# Swapping antibody side chains against a putative zinc ribbon protein

A histidine on a loop, just past two neighboring glutamates, marked the site in this study. The target was a putative zinc ribbon domain-containing protein, and the binder was an antibody Fv that reached the histidine with both VH and VL.

Target sequence: MEICSACSMPLDNEGFVSLRKDGYVFCIYCVNENKEIKSCEDIFEGGIQYFINEEHFTRDYAEKVVRKNMYILPYWQNNPAACLEGDMLTDEEFQNLFKTS

Starting design: VH: DVQLQESGPSLVKPSQTLSLTCSVTGDSRTLIGWSWIRKFPGNRLEYMGYVSADGSSGYNPSLKSRISITRDTSKNQYYLDLNSVTTEDTATYYCANSSLRYWGQGTLVTVSA VL: DIVLTQSPATLSVTPGNSVSLSCRASQSVDGFLHWYQQKSHESPRLLIKFALRKLSGIPSRFSGSGSGTDFTLSINSVETEDFGMYFCQQSNDGIYTFGGGTKLEIK

Modelled complex:
């Protein structure tokens, strides 16, 4: 299944794809009205709000989860950004988070 | 290919505790939080509460003094306890994941003397 | 609590016609508004996530619109299988709430 290159959102409907560029695909939440990729900080904040609202995380925990989730995506590996320099889950913590379900 | 199944009594007497179990099978590796919802006669849905992967739980204020939602991740089971039930707690009870994407089939619980 | 008000409570339609179902929130829920269908003897089925995101396998005749406080579920050319209850649900607050539902029935 295809996922957003900047935030990992599942793209199981083409209507959620906003931009395809340079081998990456971006969802409607990661692209501004000018068809440009949003800043790392904006995408980071959007991801935090997702986990607070949809998974009931505290903000502190959501920040660590989202930073890790974005950090491992190929887009951010190829486009390093300062907003991802901070506390994040370890590889083990990230694996355990999804494997305990 | 994930399946949720509610189990427990279908009839409970007033003042007793209603206890239900949600069993999760199939590929649930990306599902990290769990919720209980009930549907009253007359098609009204009520979100009851959740247990989160970070270990926290949260409850609908209307139920807060009577409700407990817990989990046993080793059994992949999630539990609802609702204390001091009345006939107004008669409903179909559903378990679901936190984002309410996957739902169990529901179990009707009748509270009657 | 965020109150979701759905209207109309009942919507009678002849198959082939199009309908719009309304959900209004008592305060902004941004895009954290979701739509469900529930047919008799079935569990709720998620149709639209985040106001606009149609889930895989949901027919193209379904679409969602709106943001903030006013949201619409549209069904173009209603089919007989579409009759049932429709609920909106918000996740902008830690304790989710549902609308009272709209019953879509044959005219």
């Amino acid at each position: 299944m295809e996922i957003c290159s900047a935030c990992s959102m599942p793209l199981d409907n083409e209507g959620f794809v906003s931009l395809r560029k340079d081998g990456y695909v971006f969802c409607i939440y990661c692209v501004n009205e000018n068809k440009e990729i949003k800043s790392c900080e904006d995408i980071f904040e959007g991801g935090i709000q997702y986990f607070i609202n949809e998974e009931h995380f505290t903000r502190d925990y959501a920040e660590k989860v989202v930073r890790k989730n974005m950090y491992i995506l190929p887009y951010w590996q190829n486009n390093p950004a300062a907003c991802l320099e901070g506390d994040m889950l370890t590889d083990e913590e990230f694996q355990n988070l999804f494997k305990t379900s | 290919d994930v399946q949720l199944q509610e189990s427990g009594p279908s009839l409970v007497k007033p003042s007793q505790t209603l206890s239900l179990t949600c069993s999760v099978t199939g590929d649930s590796r990306t599902l990290i939080g769990w919720s209980w919802i009930r549907k009253f006669p007359g098609n009204r849905l009520e979100y009851m509460g959740y247990v989160s992967a970070d270990g926290s739980s949260g409850y609908n204020p209307s139920l807060k003094s009577r409700i407990s939602i817990t989990r046993d991740t080793s059994k992949n089971q999630y539990y609802l306890d609702l204390n001091s039930v009345t006939t107004e707690d008669t409903a179909t009870y559903y378990c679901a994941n936190s984002s309410l994407r996957y739902w169990g089939q529901g179990t009707l619980v009748t509270v009657s003397a | 609590d965020i109150v979701l008000t759905q209207s109309p409570a009942t919507l009678s339609v002849t198959p082939g016609n199009s309908v719009s179902l309304s959900c209004r929130a008592s305060q902004s829920v941004d895009g954290f508004l979701h739509w469900y269908q529930q047919k008799s003897h079935e569990s709720p089925r998620l149709l639209i996530k985040f106001a606009l995101r149609k889930l895989s396998g949901i027919p193209s005749r379904f679409s969602g619109s709106g943001s903030g406080t006013d949201f619409t579920l549209s069904i173009n050319s209603v089919e007989t299988e579409d009759f049932g209850m429709y609920f909106c649900q918000q996740s902008n607050d830690g304790i989710y709430t549902f609308g009272g539902g709209t019953k879509l029935e044959i005219k």

Every structure and outcome here was computed by a prediction model, and nothing was measured at the bench. Numbering runs sequentially along each chain. Binder residues carry a VH or VL label, and unlabeled residues belong to the target.

At the start, H56 lay among VH Y47, VH Y50, VH S52 and VL Y96. VL K49, VL S91 and VH S98 made polar contacts with the glutamate pair, E54 and E55. A script chose the swaps, and each trial was compared with the parent sequence, the best design up to that point.

## Trial 1: VH S52V and VL S56K

VH S52V with VL S56K was predicted to weaken binding greatly. VH S52 had rested against H56 and hydrogen-bonded to the E55 backbone. Valine, which has no hydroxyl, kept only the H56 contact, while VL K56 lost the serine's faint touch on D12. The binder also shifted, giving up contacts with L97 and Y61. A branched side chain may fit poorly beside H56, though neither swap was tested alone.

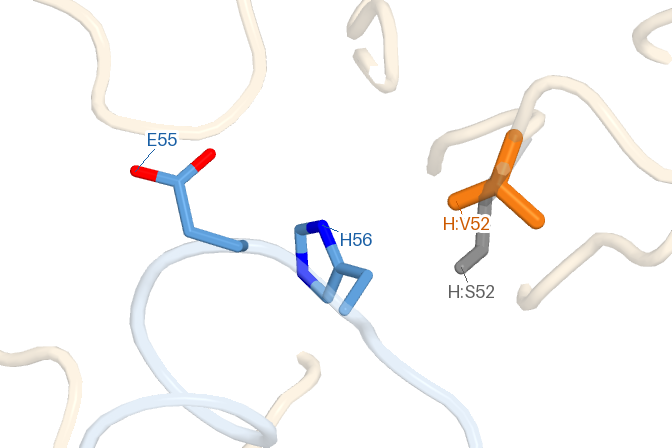
VH S52V near E55 and H56, with the old binder laid onto the new pose, the old side chain gray, the new one orange and target residues blue. These views use one predicted model apiece and draw its polar contacts as dashes; the text goes by what most predictions agree on, which may be fewer bonds.

## Trial 2: VH L31N/S98Y

Predicted affinity fell sharply with VH L31N/S98Y, and the binder could no longer be placed reliably. VH L31 had made no lasting contact, whereas VH S98 had hydrogen-bonded to E55 and the backbone of E54. A tyrosine ring was plausibly too large for that spot, although the other swap may have contributed.

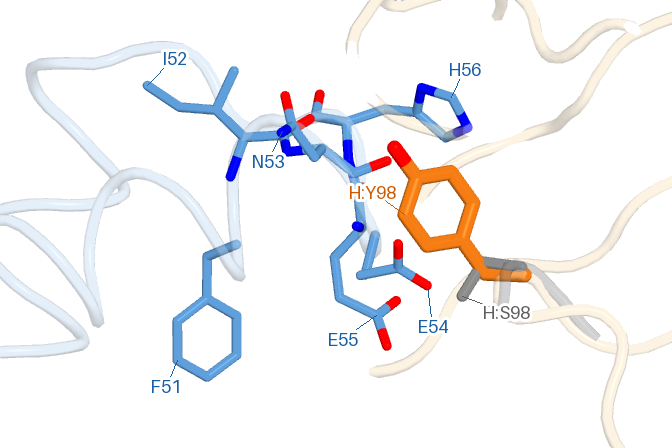
VH S98Y beside the target stretch from F51 to H56, with the variant laid onto the parent's pose.

## Trial 3: VH I32Y/S98R

VH I32Y/S98R came out far behind in the prediction. No dependable complex emerged, leaving only the old contacts as clues. VH I32 had nestled against E55, F57, L97 and F98, a largely hydrophobic patch. Arginine at VH 98 would complement the nearby glutamates in charge, but both swaps added bulk where there may have been little room.

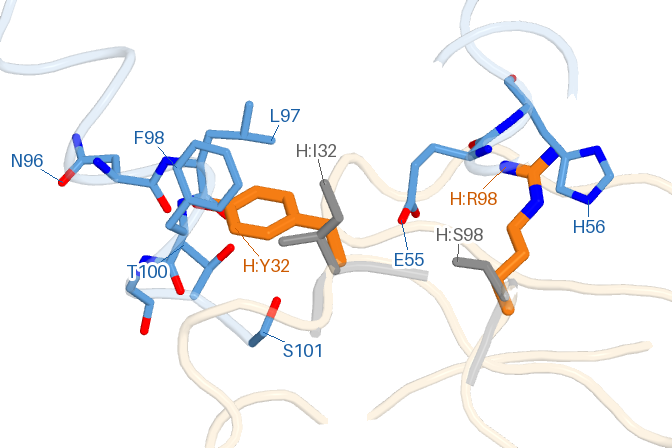
VH I32Y/S98R overlaid on the parent's pose, with E55, H56 and N96 through S101.

## Trial 4: VH S99K and VL S56R

Combining VH S99K with VL S56R left predicted affinity about the same. VH S99 had only grazed E54, and the lysine formed a salt bridge with E55. VL R56 found no steady partner. The new bridge brought no evident net gain, perhaps because pairing charges means stripping water from both. The starting design remained the parent sequence.

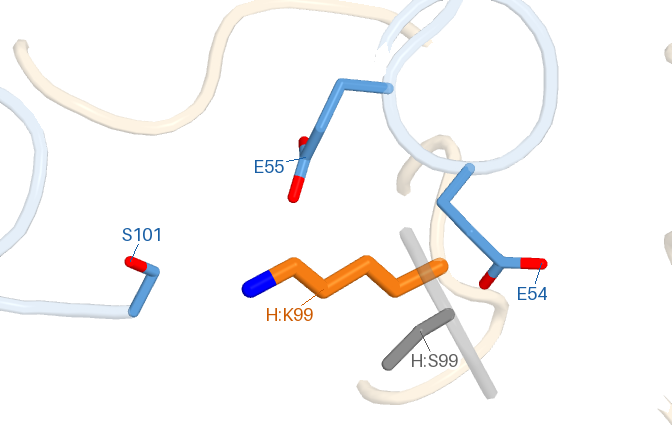
VH S99K with target residues E54, E55 and S101.

## Trial 5: VL R53L/S91I

VL R53L/S91I was predicted to weaken binding severely. In the parent sequence, VL R53 had formed a salt bridge with D12 and leaned on F16, and VL S91 had hydrogen-bonded to E54. Neither hydrocarbon replacement could supply those polar interactions. The variant's placement was too uncertain to show which loss mattered.

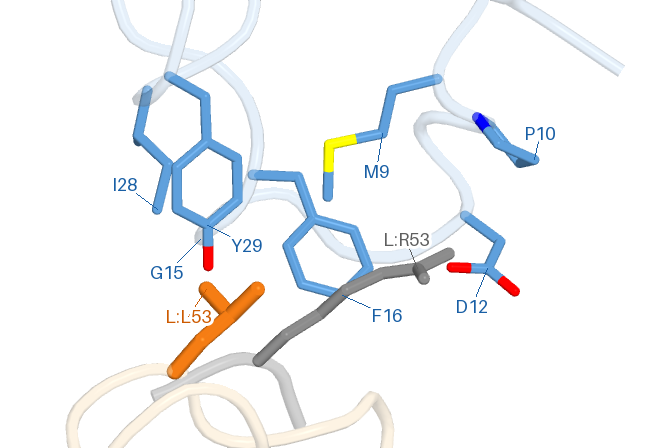
VL R53L with nearby target residues including D12, F16, I28 and Y29.

## Trial 6: VH Y50T/S52Q

With VH Y50T/S52Q, predicted affinity decreased steeply. Both original residues, in CDR-H2, had touched H56. Removing a ring at one position while lengthening the other probably disturbed the histidine's seat, but there was no trustworthy structure in which to check.

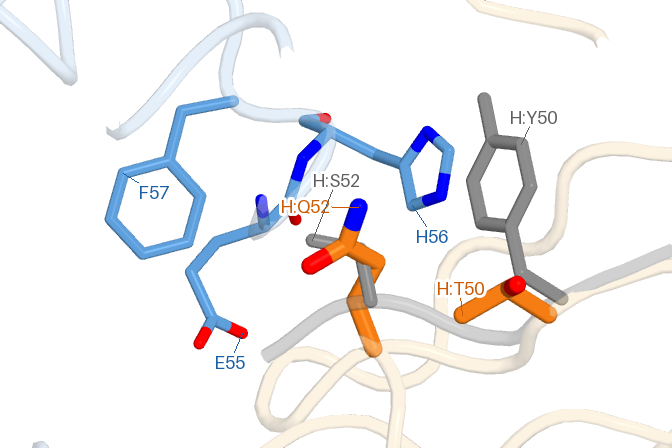
VH Y50T/S52Q superimposed on the parent's pose beside E55, H56 and F57.

## Trial 7: VH I32L and VL K54R

VH I32L with VL K54R was predicted to strengthen binding. VH L32 retained E55, L97 and F98 but let go of F57. VL R54 merely brushed N13 and F16, where the lysine's backbone had hydrogen-bonded to N13. These contacts did not explain the gain, though leucine's different branching may have suited the hydrophobic patch. Both swaps entered the parent sequence.

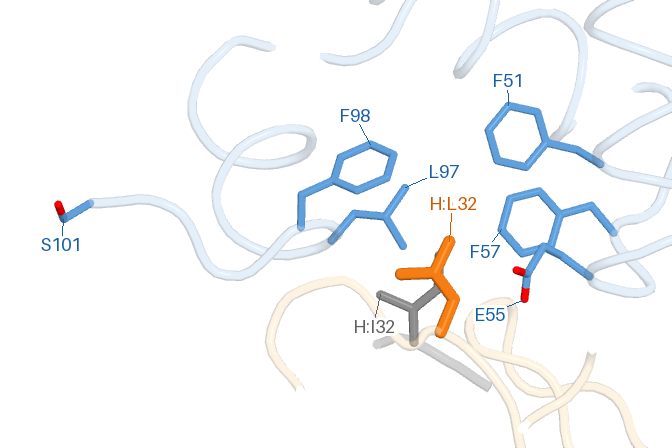
VH I32L among F51, E55, F57, L97, F98 and S101.

## Trial 8: VL F32W

The single swap VL F32W came out ahead in the prediction. In the parent sequence, this CDR-L1 phenylalanine lay against Q49 and N53 on a target helix. Tryptophan kept both and also reached Y50 and E54. Its larger ring system probably helped by covering more of the helix face, and it was carried forward.

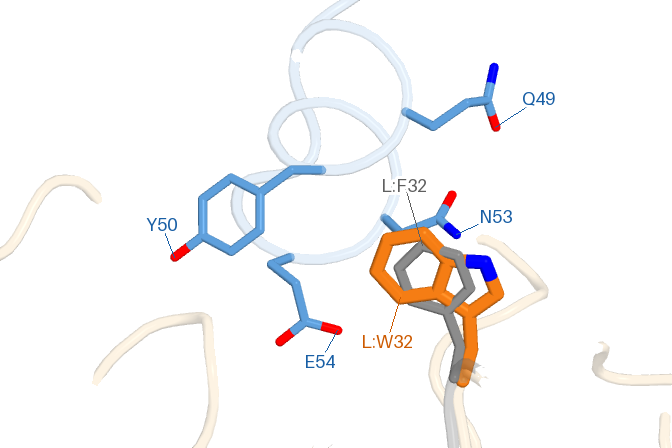
VL F32W with Q49, Y50, N53 and E54.

## Trial 9: VH D54E and VL R53L

Predicted affinity increased with VH D54E and VL R53L, and both joined the parent sequence. VH D54 had touched F57 and Y61 and hydrogen-bonded to the T58 backbone. Glutamate, one carbon longer, preserved all this and added packing and a further hydrogen bond with T58. VL R53 had by now been contacting only F16, whereas leucine spread across F16, I28 and Y29, a good chemical match.

Either swap could have driven the gain. The result also pointed to VL S91I as the likelier problem in trial 5, although the parent sequence had changed since then.

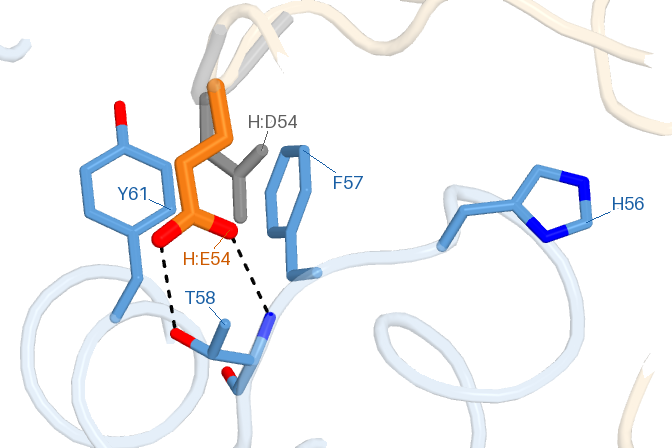
VH D54E alongside H56, F57, T58 and Y61.

## Trial 10: VH A53V

VH A53V made little difference to predicted affinity and was not kept. Valine held alanine's contact with F57 and extended to L97, but the backbone hydrogen bond from VH G33 to E55 disappeared. The gain and the loss may have cancelled out.

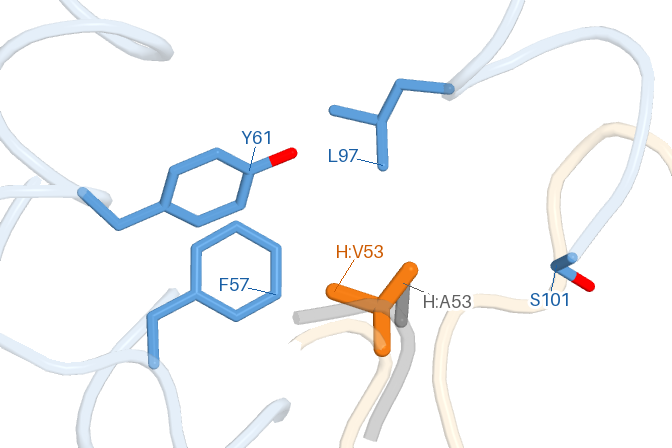
VH A53V near F57, Y61, L97 and S101.

## Trial 11: VH S98N and VL S91Y

The pairing of VH S98N and VL S91Y fell far behind in the prediction. VH N98 touched E55 and H56 but lacked serine's hydrogen bonds to E55 and the E54 backbone. VL Y91 rested on N53, forfeiting the hydrogen bonds to N53 and E54. Both replacements can hydrogen-bond, so the geometry of the short serines seemed to matter more than polarity alone.

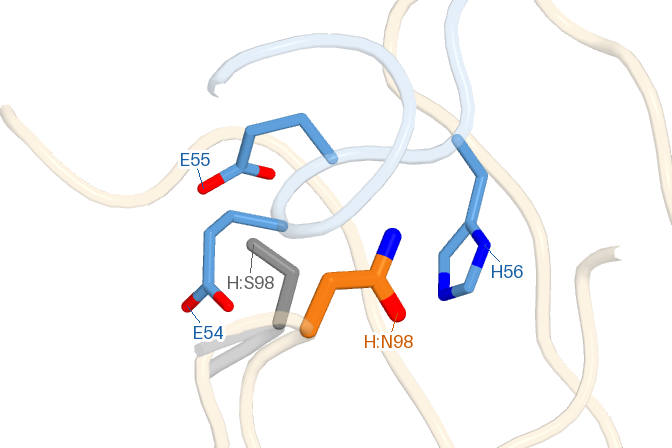
VH S98N facing E54, E55 and H56.

## Trial 12: VH S52G and VL S56N

VH S52G with VL S56N was predicted to weaken binding. VL N56 met D12 much as serine had, but glycine at VH 52 lost the contact with H56. Hydrogen bonds from VH G33 to E55 and from VH E54 to T58 also vanished, suggesting that glycine may have loosened CDR-H2.

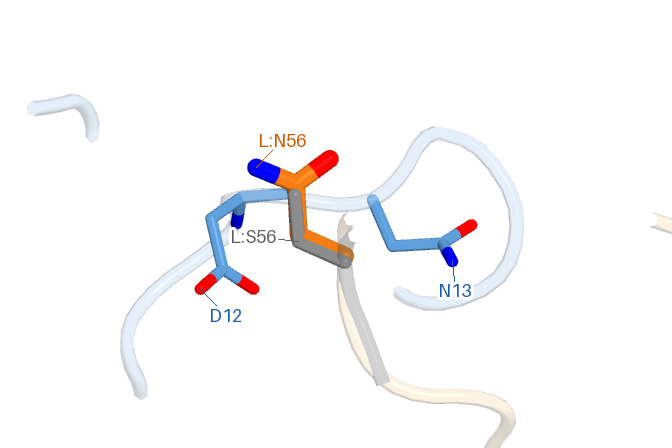
VL S56N next to D12 and N13.

## Trial 13: VH T30R/G33H

A large decrease in predicted affinity followed VH T30R/G33H. Locally, both swaps added contacts. VH R30 reached F98, where threonine had had no stable partner, and VH H33 hydrogen-bonded to E55, as glycine's backbone had, while also touching H56 and F57. However, VH S52 left H56, VH A53 left F57, and VH E54 lost its bond to the T58 backbone. The new histidine may have crowded CDR-H2 away from the target.

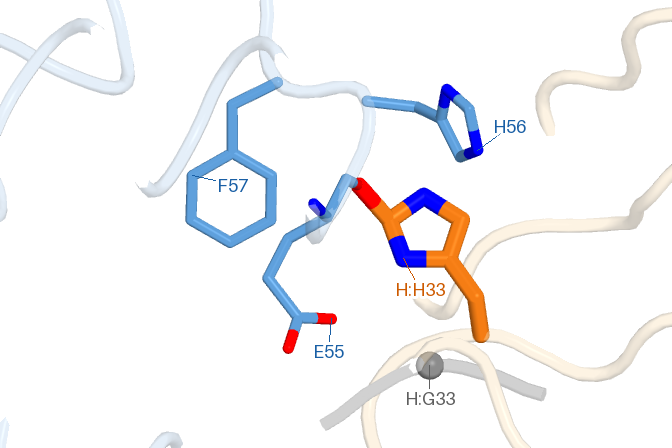
VH G33H with E55, H56 and F57.

## Trial 14: VH E54Y and VL G94Q

VH E54Y plus VL G94Q came out behind in the prediction. Tyrosine kept F57, Y61 and the bond to the T58 backbone, but lost glutamate's other T58 contacts. VL Q94, replacing a glycine that scarcely reached H56, engaged that histidine and hydrogen-bonded to the backbones of I52 and F57. Those additions apparently did not offset the losses, which included VH S52's contact with H56 and VL S56's with D12.

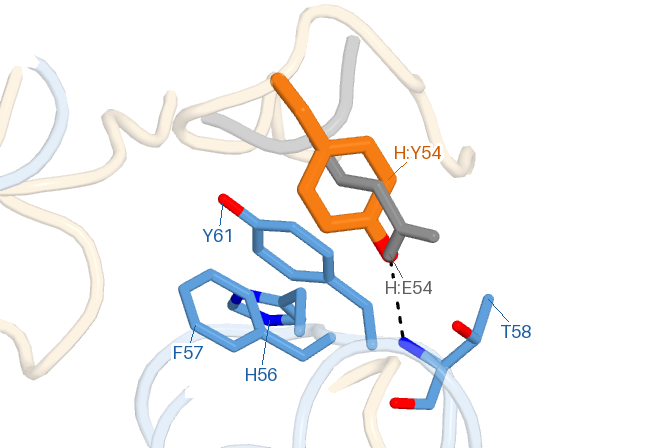
VH E54Y beside H56, F57, T58 and Y61.

## Trial 15: VH W34Y/Y50F

Predicted affinity held roughly level with VH W34Y/Y50F, so the parent sequence stayed. Neither residue at VH 34 made a persistent target contact. VH F50 lay against H56 as tyrosine had, suggesting that the hydroxyl was dispensable. VH S98 lost its bond to the E54 backbone at no apparent net cost.

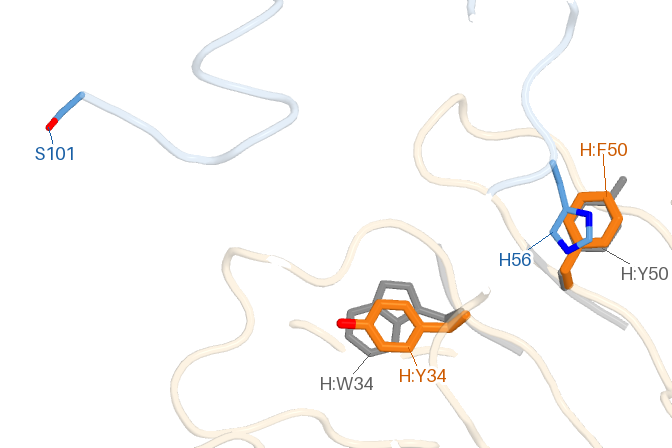
VH W34Y/Y50F with target residues H56 and S101.

## Trial 16: VH S98R

On its own, VH S98R was predicted to weaken binding greatly, and the complex had no reliable arrangement. This isolated a swap from trial 3 and showed that it could do the damage alone. Serine had sat close enough to hydrogen-bond to the target backbone, so arginine probably could not fit, however attractive its charge was to E54 and E55.

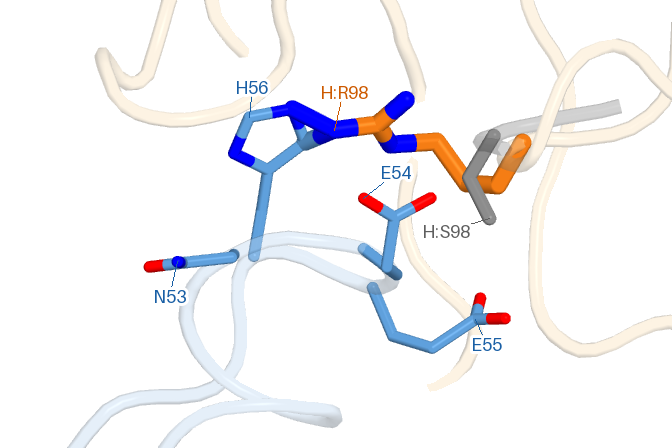
VH S98R with N53, E54, E55 and H56.

## Trial 17: VH Y50L/S98G

Predicted affinity decreased with VH Y50L/S98G. Leucine maintained tyrosine's contact with H56, although VH S52 moved from H56 to F57. VH G98 only skimmed the target and lost serine's hydrogen bonds, while VH S99 gained a backbone bond to E54. The drop was milder than in trials with larger residues at VH 98, consistent with a gap being easier to tolerate than crowding.

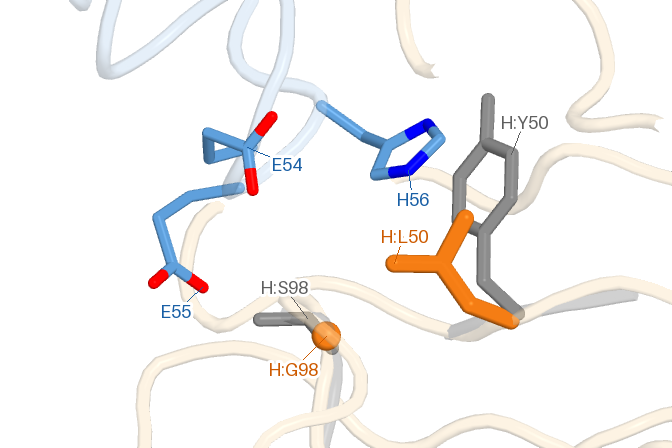
VH Y50L/S98G around E54, E55 and H56.

## The final design

The best design came from trial 9. It carried VH I32L/D54E and VL F32W/R53L/K54R, and came out far ahead of the start in the prediction, with a confidently modelled interface.

Final design: VH: DVQLQESGPSLVKPSQTLSLTCSVTGDSRTLLGWSWIRKFPGNRLEYMGYVSAEGSSGYNPSLKSRISITRDTSKNQYYLDLNSVTTEDTATYYCANSSLRYWGQGTLVTVSA VL: DIVLTQSPATLSVTPGNSVSLSCRASQSVDGWLHWYQQKSHESPRLLIKFALLRLSGIPSRFSGSGSGTDFTLSINSVETEDFGMYFCQQSNDGIYTFGGGTKLEIK

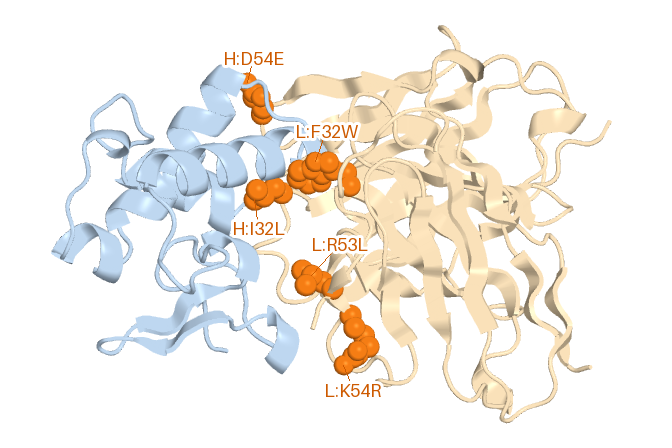
The whole final complex, with the target pale blue, the binder pale orange and side chains that differ from the start as orange spheres.

## What this target wants from a binder

At the center of the site, the predictions favored small hydrogen-bonding residues: serine at VH 98 and VL 91 against E54 and E55, with VL K49 supplying a salt bridge. Around H56, they favored serine at VH 52 and an aromatic ring at VH 50. VL Y96 also held the histidine, though it, like VL K49, was never varied.

Farther out, they favored hydrophobic coverage and a little more reach. The clearest case was tryptophan at VL 32 over the Q49 to E54 helix. Leucine at VH 32 against L97 and F98, leucine at VL 53 against F16, I28 and Y29, glutamate at VH 54 beside T58, and arginine at VL 54 near N13 all arrived in paired swaps, so their individual value was less certain.

The predictions argued against enlarging VH 98, even with a complementary charge. Paired swaps also cautioned against bulk at VH 33 and VL 91, and against either enlarging or removing the side chain at VH 52. Extra contacts tended not to pay when they came at the expense of existing ones along the target's E54 to T58 stretch.